# Nanobody recognition of a bacterial DUF3892 protein

The target was a bacterial DUF3892 domain-containing protein. Its site combined an acidic helix, strands bearing hydrophobic residues and lysines, and neighboring loops.

Target sequence: MDLRVTCIKKNNSQLAHERIQFIGGVDAEGVRWKISVEEAIEGIAVGKWRFYAHVGGHPFWLVVAVSSLGQKYLKTDHDGEQPVNLLSLRECPPEK

Starting nanobody (VHH): EVQLLESGGGEVQPGGSLRLSCAASGFTFRHARMSWYRQAPGKQREWVSTIILFNWTKYAESVKGRFTISRDNAKNTLYLQMSSLRAEDTAVYYCAKGIESSTSLEESTFDYWGQGTLVTVKP

A model of the two together, with the target as the first chain:
């Protein structure tokens, strides 16, 4: 299943690759969804889903990367080591 | 307010089946992270099963193949279908809703809990 990511939820980490906590979007019925980066990575690894984002009007896949300390994180397939394009997405609305 | 109400517990013989229900209200149910936990007498509460967005299901190893988590979004109801029940499945079963900001299956990552429903599997 291919899911469009339209928003992220960030923390205050000084490390860019740790700053993204959640990714989110809206399904075909207009219902908002949000998933943790850890669960998103797990689902990618087992082939449950793929994620993509539009940056500058173009779709890019989200891929799993590994930091120098061995931590898994998400970036777009057009990002370098730092997830700059993924970090450019807007903040997810709060749950209400 | 978020409210979770479990039902469907009872006594069964070994090898029997039960279906637990959890009526949910006060939040958008469709993609919510929902779990079943259980607590046997004298033991810590343990994770049983989780359903997350797009009905991706996960199970504790001890219940795989015997228990099925599901939900009916039209009724805002979470289910646990239990079959091939064993004496070690005897416990109070709890429905839980995950914290939006949480990423783990740890008990502390669930902010709302039902009062529980007792399942007793006779020796």
């Amino acid at each position: 299943m291919d899911l469009r990511v339209t928003c992220i939820k960030k923390n205050n980490s000084q490390l860019a690759h740790e700053r993204i906590q959640f990714i989110g979007g809206v399904d075909a019925e207009g219902v908002r969804w949000k998933i943790s980066v850890e669960e998103a990575i797990e689902g990618i690894a087992v082939g449950k889903w793929r994620f993509y984002a539009h940056v500058g009007g173009h779709p890019f896949w989200l891929v799993v990367a590994v930091s120098s300390l061995g931590q898994k994180y998400l970036k777009t397939d057009h990002d370098g080591e730092q997830p700059v394009n993924l970090l450019s997405l807007r903040e997810c609305p709060p749950e209400k | 307010e978020v409210q979770l109400l479990e039902s469907g517990g009872g006594e069964v013989q070994p090898g029997g089946s039960l279906r637990l229900s959890c009526a949910a209200s006060g939040f958008t149910f469709r993609h919510a992270r929902m779990s079943w936990y259980r607590q046997a007498p004298g033991k810590q509460r343990e994770w049983v099963s989780t359903i997350i967005l797009f009905n991706w299901t996960k199970y504790a190893e001890s219940v795989k193949g015997r228990f099925t988590i599901s939900r009916d979004n039209a009724k805002n109801t979470l289910y646990l279908q239990m079959s091939s029940l064993r004496a070690e499945d005897t416990a109070v079963y709890y429905c839980a809703k995950g914290i939006e900001s949480s990423t783990s299956l740890e008990e502390s990552t669930f902010d709302y809990w039902g009062q529980g429903t007792l399942v007793t599997v006779k020796p």

All structures and binding outcomes here were computed, and none was measured experimentally. Numbering runs sequentially along each chain and follows no antibody scheme.

At the start, the nanobody's first binding loop, CDR1, met target Asp27, Glu29 and Glu39. CDR2 covered a hydrophobic surface around target Trp33, Ile35 and Trp49, while CDR3 reached target Phe22, Lys34 and Glu95. Each candidate carried swaps in the nanobody and was compared with its parent, the best design so far, called the incumbent.

## 1. p.Arg30Tyr and p.Ser101Gln

Combining p.Arg30Tyr with p.Ser101Gln gave a predicted loss. Binder Arg30 had formed salt bridges with target Asp27 and Glu29 and rested against Val31, while binder Ser101 only grazed the target. Tyrosine lacks the charge for those bridges, a plausible cost, but the candidate had no reliable pose and the swaps could not be separated.

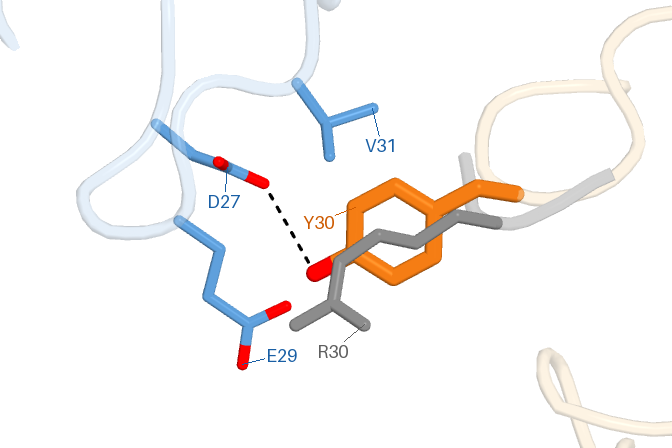
The p.Arg30Tyr swap is shown with the old side chain gray, the new one orange, and target Asp27, Glu29 and Val31 blue. Dashes in these pictures mark polar contacts in a single prediction; the text follows the consensus of the predictions, so the two can differ.

## 2. p.Phe54Glu and p.Glu100Asn

The candidate with p.Phe54Glu and p.Glu100Asn was expected to be a weaker binder. Binder Phe54 had nestled among target Met1, Leu3, Asp27 and Trp33, and binder Glu100 had paired with target Lys34. The new arrangement was uncertain. Either putting an acid on a largely oily patch or removing the ion pair could have hurt.

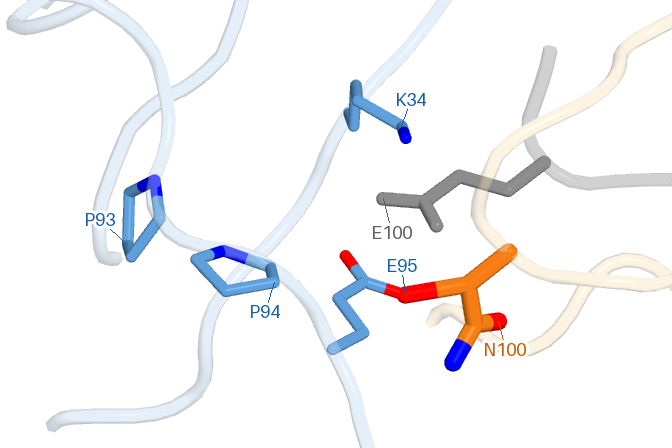
The p.Glu100Asn swap appears with target Lys34, Pro94 and Glu95.

## 3. p.Trp56Phe and p.Glu100Trp

Together, p.Trp56Phe and p.Glu100Trp were computed to be about neutral, so the starting design remained the incumbent. Binder Phe56 kept tryptophan's contacts with target Glu42, Gly43, Lys48 and Trp49 and added Val46. Binder Trp100 lay against target Lys34 and Glu95 without a salt bridge. Both swaps may have been tolerated, or their effects may have canceled.

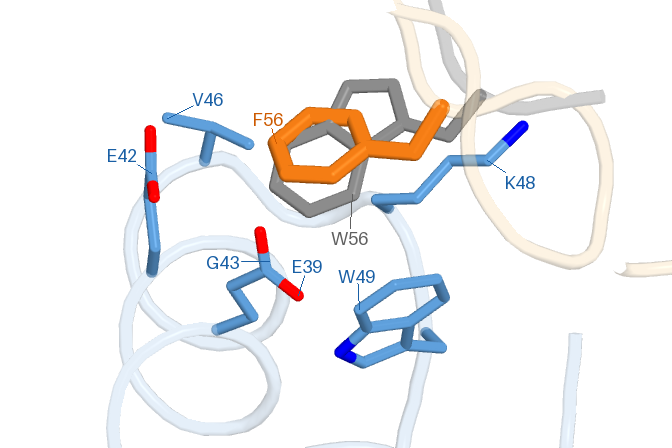
The p.Trp56Phe swap appears with target Glu42, Gly43, Val46, Lys48 and Trp49.

## 4. p.Ser102Ala

The p.Ser102Ala candidate was superior by the score and became the incumbent. In CDR3, serine had brushed target Phe22 and Ser36, whereas alanine brushed only Phe22. Binder Glu100 also lost its salt bridge to target Lys34, so the contacts did not explain the gain.

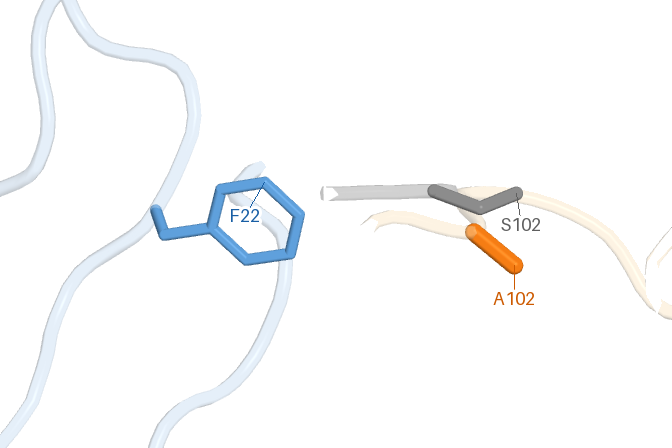
The p.Ser102Ala swap is drawn beside target Phe22.

## 5. p.Trp56Gln and p.Glu100Lys

A large predicted loss followed p.Trp56Gln and p.Glu100Lys. No dependable pose emerged. Glutamine removed the aromatic face that had covered target Gly43 and Trp49, which may have outweighed any benefit of reversing a negative charge near target Glu95. The lysine could also have been repelled by target Lys34.

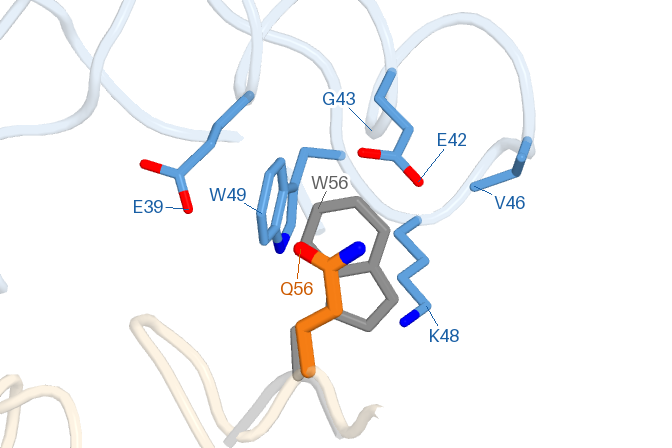
The p.Trp56Gln swap is shown with target Glu42, Gly43, Lys48 and Trp49.

## 6. p.Arg30Gln and p.Ala102Glu

The swaps p.Arg30Gln and p.Ala102Glu were computed to be highly unfavorable. The nanobody could not be placed with confidence. Neutral glutamine could not reproduce arginine's salt bridges to target Asp27 and Glu29, and glutamate added bulk and charge where alanine had skimmed target Phe22. Either might have been responsible.

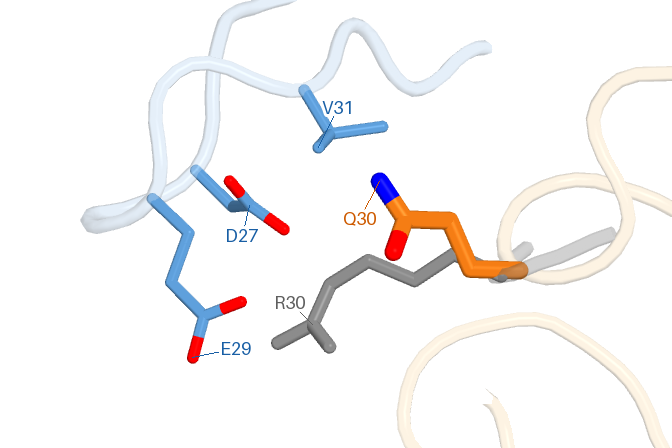
The p.Arg30Gln variant is overlaid on the earlier design's pose, with target Asp27, Glu29 and Val31.

## 7. p.Leu53Ala and p.Trp56Phe

With p.Leu53Ala and p.Trp56Phe, the nanobody was expected to be a stronger binder, and both swaps were carried forward. Binder Ala53 retained leucine's contact with target Ile35 but not Trp49, while binder Phe56 kept tryptophan's partners.

Elsewhere, binder Ile52 settled against target Glu39, and binder Glu100 regained its bridge to target Lys34 and a hydrogen bond to the Glu95 backbone. Smaller CDR2 side chains may have let the nanobody seat better, though neither swap was tested alone.

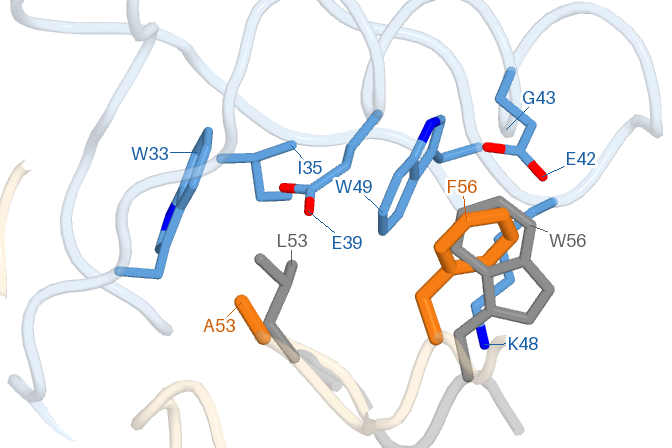
The p.Leu53Ala and p.Trp56Phe swaps appear with target Ile35, Glu42, Lys48 and Trp49.

## 8. p.Phe54Arg

The p.Phe54Arg candidate was inferior by the score. Phenylalanine had contacted target Met1, Leu3, Asp27, Trp33 and Trp49, with a backbone hydrogen bond to Lys48. Arginine instead paired with target Glu29 in a different pose. The new salt bridge apparently did not make up for the lost hydrophobic packing.

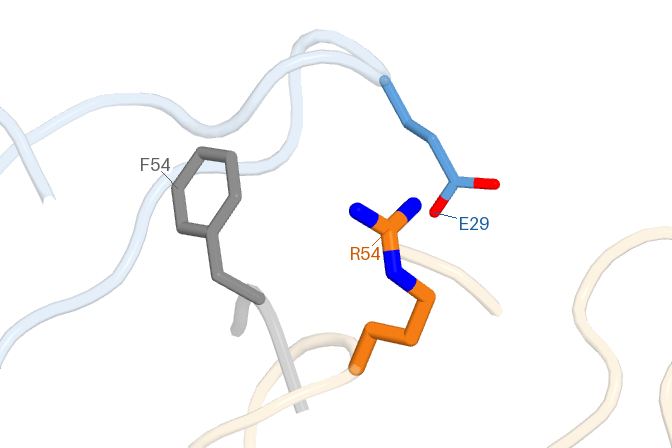
The p.Phe54Arg swap is shown with target Glu29, the old binder overlaid on the new pose.

## 9. p.Gly26Ser and p.Arg30Phe

Pairing p.Gly26Ser with p.Arg30Phe produced a large predicted loss. Binder Gly26 had made no persistent contact, whereas Arg30 had bridged to target Asp27 and Glu29. The candidate's position was unresolved. Losing the positive charge was again a plausible cause, although replacing a flexible glycine might also have disturbed CDR1.

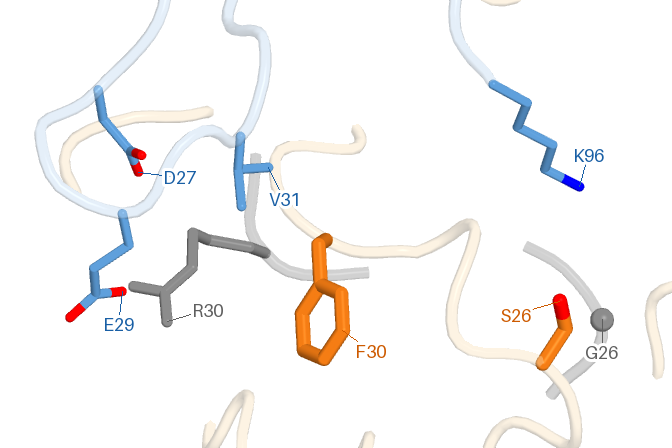
The p.Gly26Ser and p.Arg30Phe variant is overlaid on the earlier design's pose, with target Asp27, Glu29, Val31 and Lys96.

## 10. p.Asn55Ser

The single swap p.Asn55Ser was computed to be strongly unfavorable. Binder Asn55 had only grazed target Lys48, yet its replacement left no trustworthy pose. So light a contact did not account for the result. Asparagine may have shaped the CDR2 turn between binder Phe54 and Phe56.

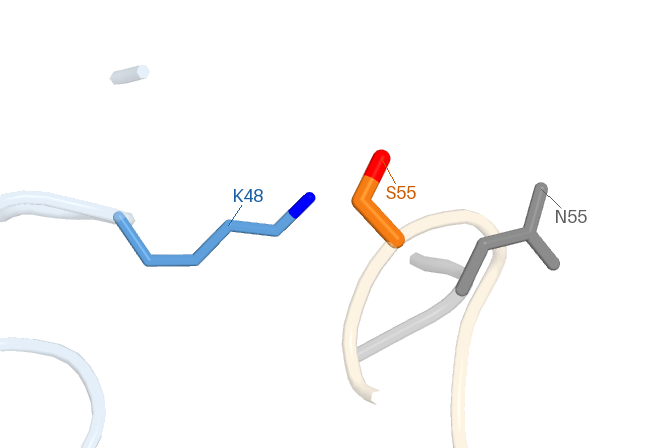
The p.Asn55Ser variant is superimposed on the earlier design's pose beside target Lys48.

## 11. p.Phe56Val

The p.Phe56Val candidate was expected to be a weaker binder. Valine still touched target Lys48 and Trp49 but no longer reached Glu42 and Gly43 on the helix. Binder Arg33 also lost its bridge to target Glu39, and binder Ala53 its contact with target Ile35. An aromatic ring seemed better able to span this surface.

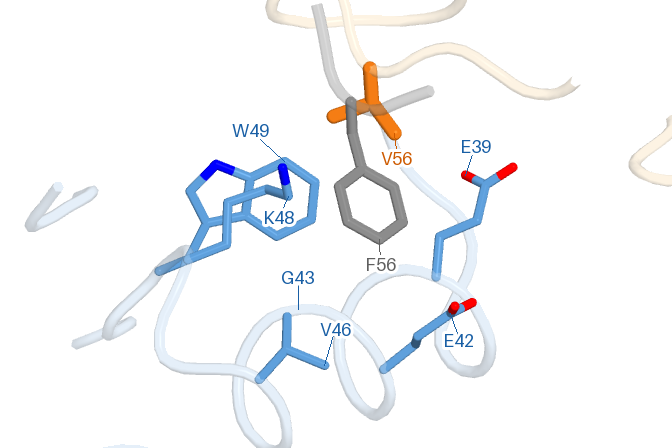
The p.Phe56Val swap is drawn with target Glu42, Gly43, Lys48 and Trp49.

## 12. p.Ser101Asp and p.Ala102Ser

The combination of p.Ser101Asp and p.Ala102Ser brought a predicted gain and became the incumbent. Binder Ser101 had simply leaned on target Lys9. Aspartate formed salt bridges with target Lys9 and Lys34 and also met Phe22, while the restored binder Ser102 remained peripheral. Charge pairing was the likelier explanation, though this candidate alone could not establish it.

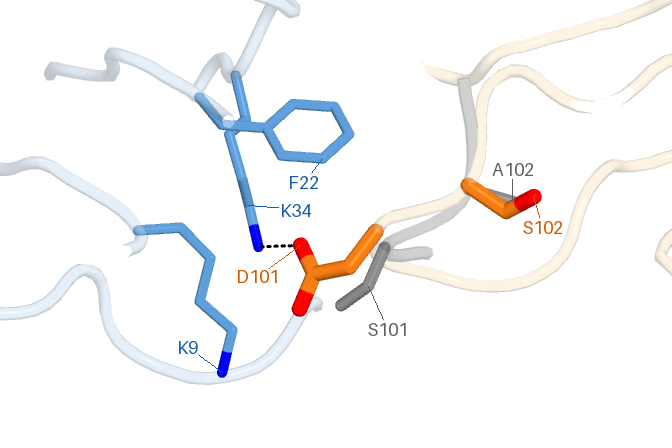
The p.Ser101Asp and p.Ala102Ser swaps appear with target Lys9, Phe22 and Lys34.

## 13. p.Asp101Ser

The reversal p.Asp101Ser was computed to be unfavorable, so aspartate stayed. Serine gave up the salt bridges and made only glancing contact with target Lys9, Gln21 and Phe22. With binder Ser102 held constant, this comparison isolated position 101 and supported the value of an acid beside the target's lysines.

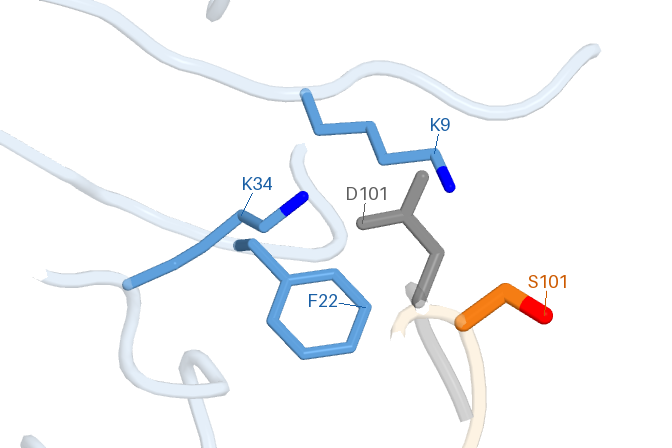
The p.Asp101Ser swap is shown with target Lys9, Phe22 and Lys34.

## 14. p.Phe27Gly

The p.Phe27Gly candidate was far inferior by the score. Binder Phe27 had scarcely reached target Lys96, and glycine made no lasting contact. Farther away, binder Glu100 lost its bonds to target Lys34 and Glu95, and binder Lys58 switched from target Glu39 to Glu42. The ring may have supported CDR1 from within, helping to position the wider interface.

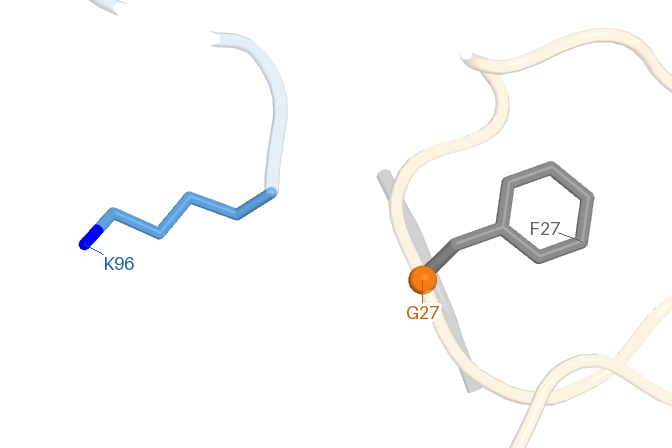
The p.Phe27Gly swap is drawn with target Lys96.

## 15. p.Arg33Lys and p.Glu100Ile

With p.Arg33Lys and p.Glu100Ile, the candidate was expected to be a much weaker binder. Despite its positive charge, binder Lys33 did not keep arginine's bridge to target Glu39. Binder Ile100 touched target Lys34 and Glu95 but lacked glutamate's polar bonds. The neutral result in candidate 3, which also lacked binder Glu100, pointed tentatively to position 33.

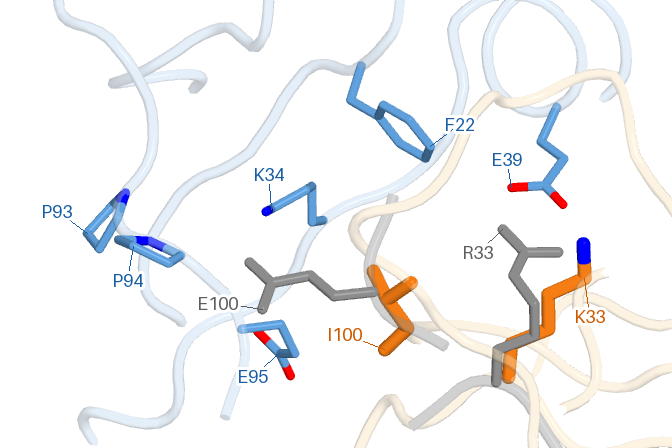
The p.Arg33Lys and p.Glu100Ile swaps appear with target Lys34, Glu39 and Glu95.

## 16. p.Ile52Pro

Introducing p.Ile52Pro caused a large predicted loss. Binder Ile52 had rested against target Glu39, and the proline candidate had no well-defined placement. Proline restricts the backbone and lacks an amide hydrogen, so it may have distorted the start of CDR2.

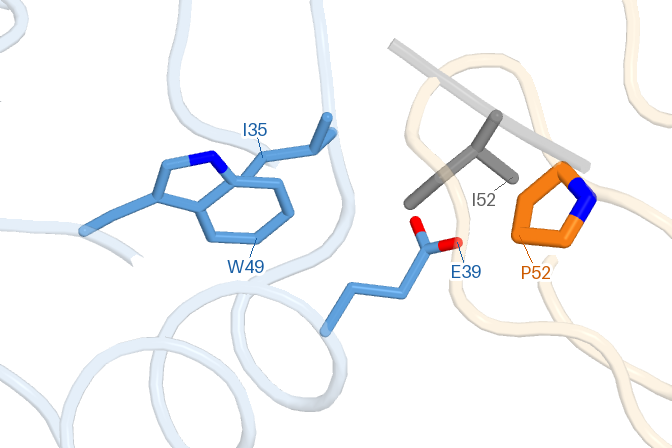
The p.Ile52Pro swap is shown with target Ile35, Glu39 and Trp49.

## 17. p.Thr103Asp

The swap p.Thr103Asp was computed to be favorable and was retained. Threonine had lain against target Phe22, whereas aspartate contacted target Ser36 and formed a hydrogen bond with it. That bond may have outweighed repulsion from nearby target Glu38 and Glu39.

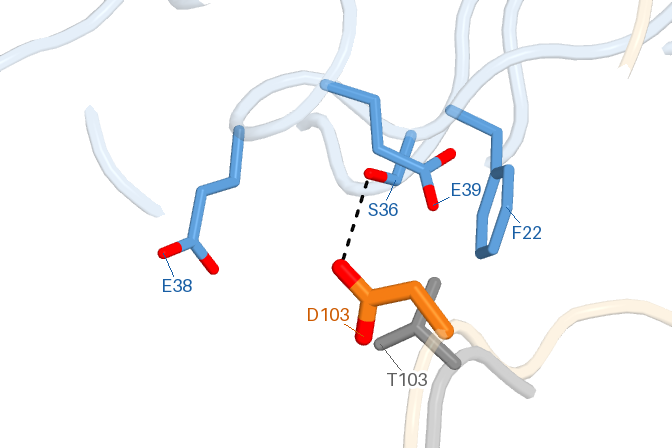
The p.Thr103Asp swap appears with target Phe22, Ser36, Glu38 and Glu39.

## 18. p.Arg33Asn and p.Glu100Asp

The candidate bearing p.Arg33Asn and p.Glu100Asp was greatly inferior by the score. Its binding geometry was uncertain. Asparagine removed the charge that had paired with target Glu39, while the shorter aspartate might have struggled to reach target Lys34 and the Glu95 backbone. Their separate costs were unknown.

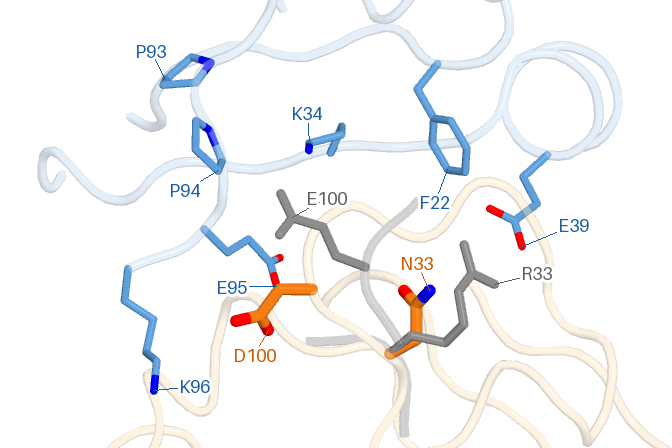
The p.Arg33Asn and p.Glu100Asp variant is overlaid on the earlier design's pose, with target Lys34, Glu39 and Glu95.

## 19. p.Ile52Lys and p.Glu100Gly

Together, p.Ile52Lys and p.Glu100Gly gave a large predicted loss. Although lysine could in principle pair with target Glu39, no credible pose appeared. Losing isoleucine's compact packing there, the bridge from binder Glu100 to target Lys34, or both may have been the cause.

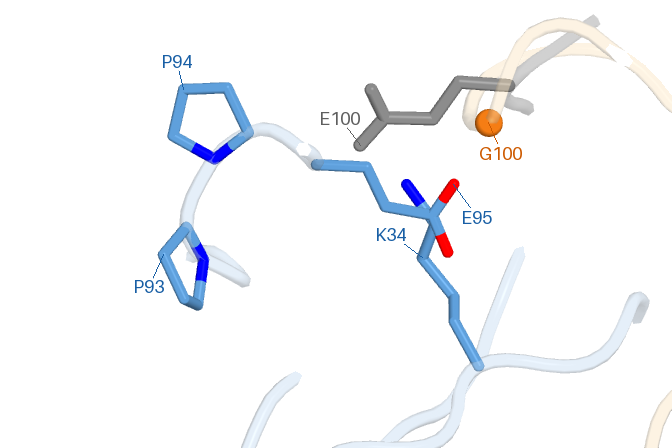
The p.Glu100Gly swap is drawn with target Lys34, Pro94 and Glu95.

## The resulting design and the target's preferences

Candidate 17 was the best overall and was expected to be a much stronger binder than the start. It carried p.Leu53Ala, p.Trp56Phe, p.Ser101Asp and p.Thr103Asp, and its interface was predicted with confidence.

Final nanobody: EVQLLESGGGEVQPGGSLRLSCAASGFTFRHARMSWYRQAPGKQREWVSTIIAFNFTKYAESVKGRFTISRDNAKNTLYLQMSSLRAEDTAVYYCAKGIEDSDSLEESTFDYWGQGTLVTVKP

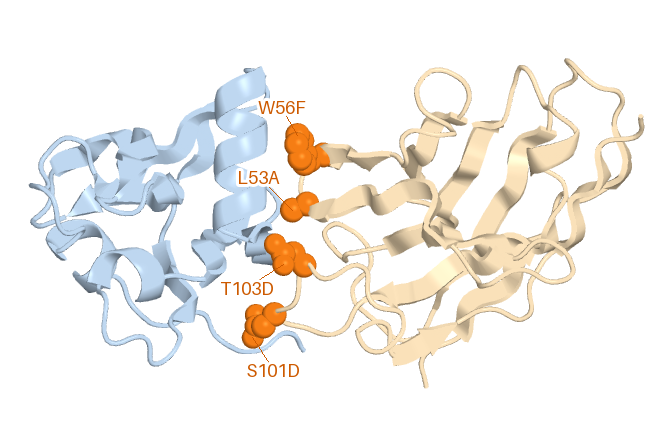
The whole final complex shows the target pale blue, the binder pale orange, and side chains that differ from the start as orange spheres.

The predictions favored an aromatic center flanked by complementary charges. In CDR2, this meant Phe54 on the patch around target Leu3 and Trp33, and a ring at position 56 reaching from the target's helix to Trp49, alongside binder Ile52 and a small Ala53. In CDR1, they favored arginines at 30 and 33 facing target Glu29 and Glu39, though neither was varied alone. In CDR3, they favored aspartates at 101, near target Lys9 and Lys34, and at 103, bonded to target Ser36. Binder Glu100 also paired with target Lys34, but its necessity was less certain.

The predictions argued against charging binder position 54, removing the ring at 56, or placing proline at 52. They also favored keeping binder Phe27 and Asn55, which hardly met the target but may have held the binding loops in shape.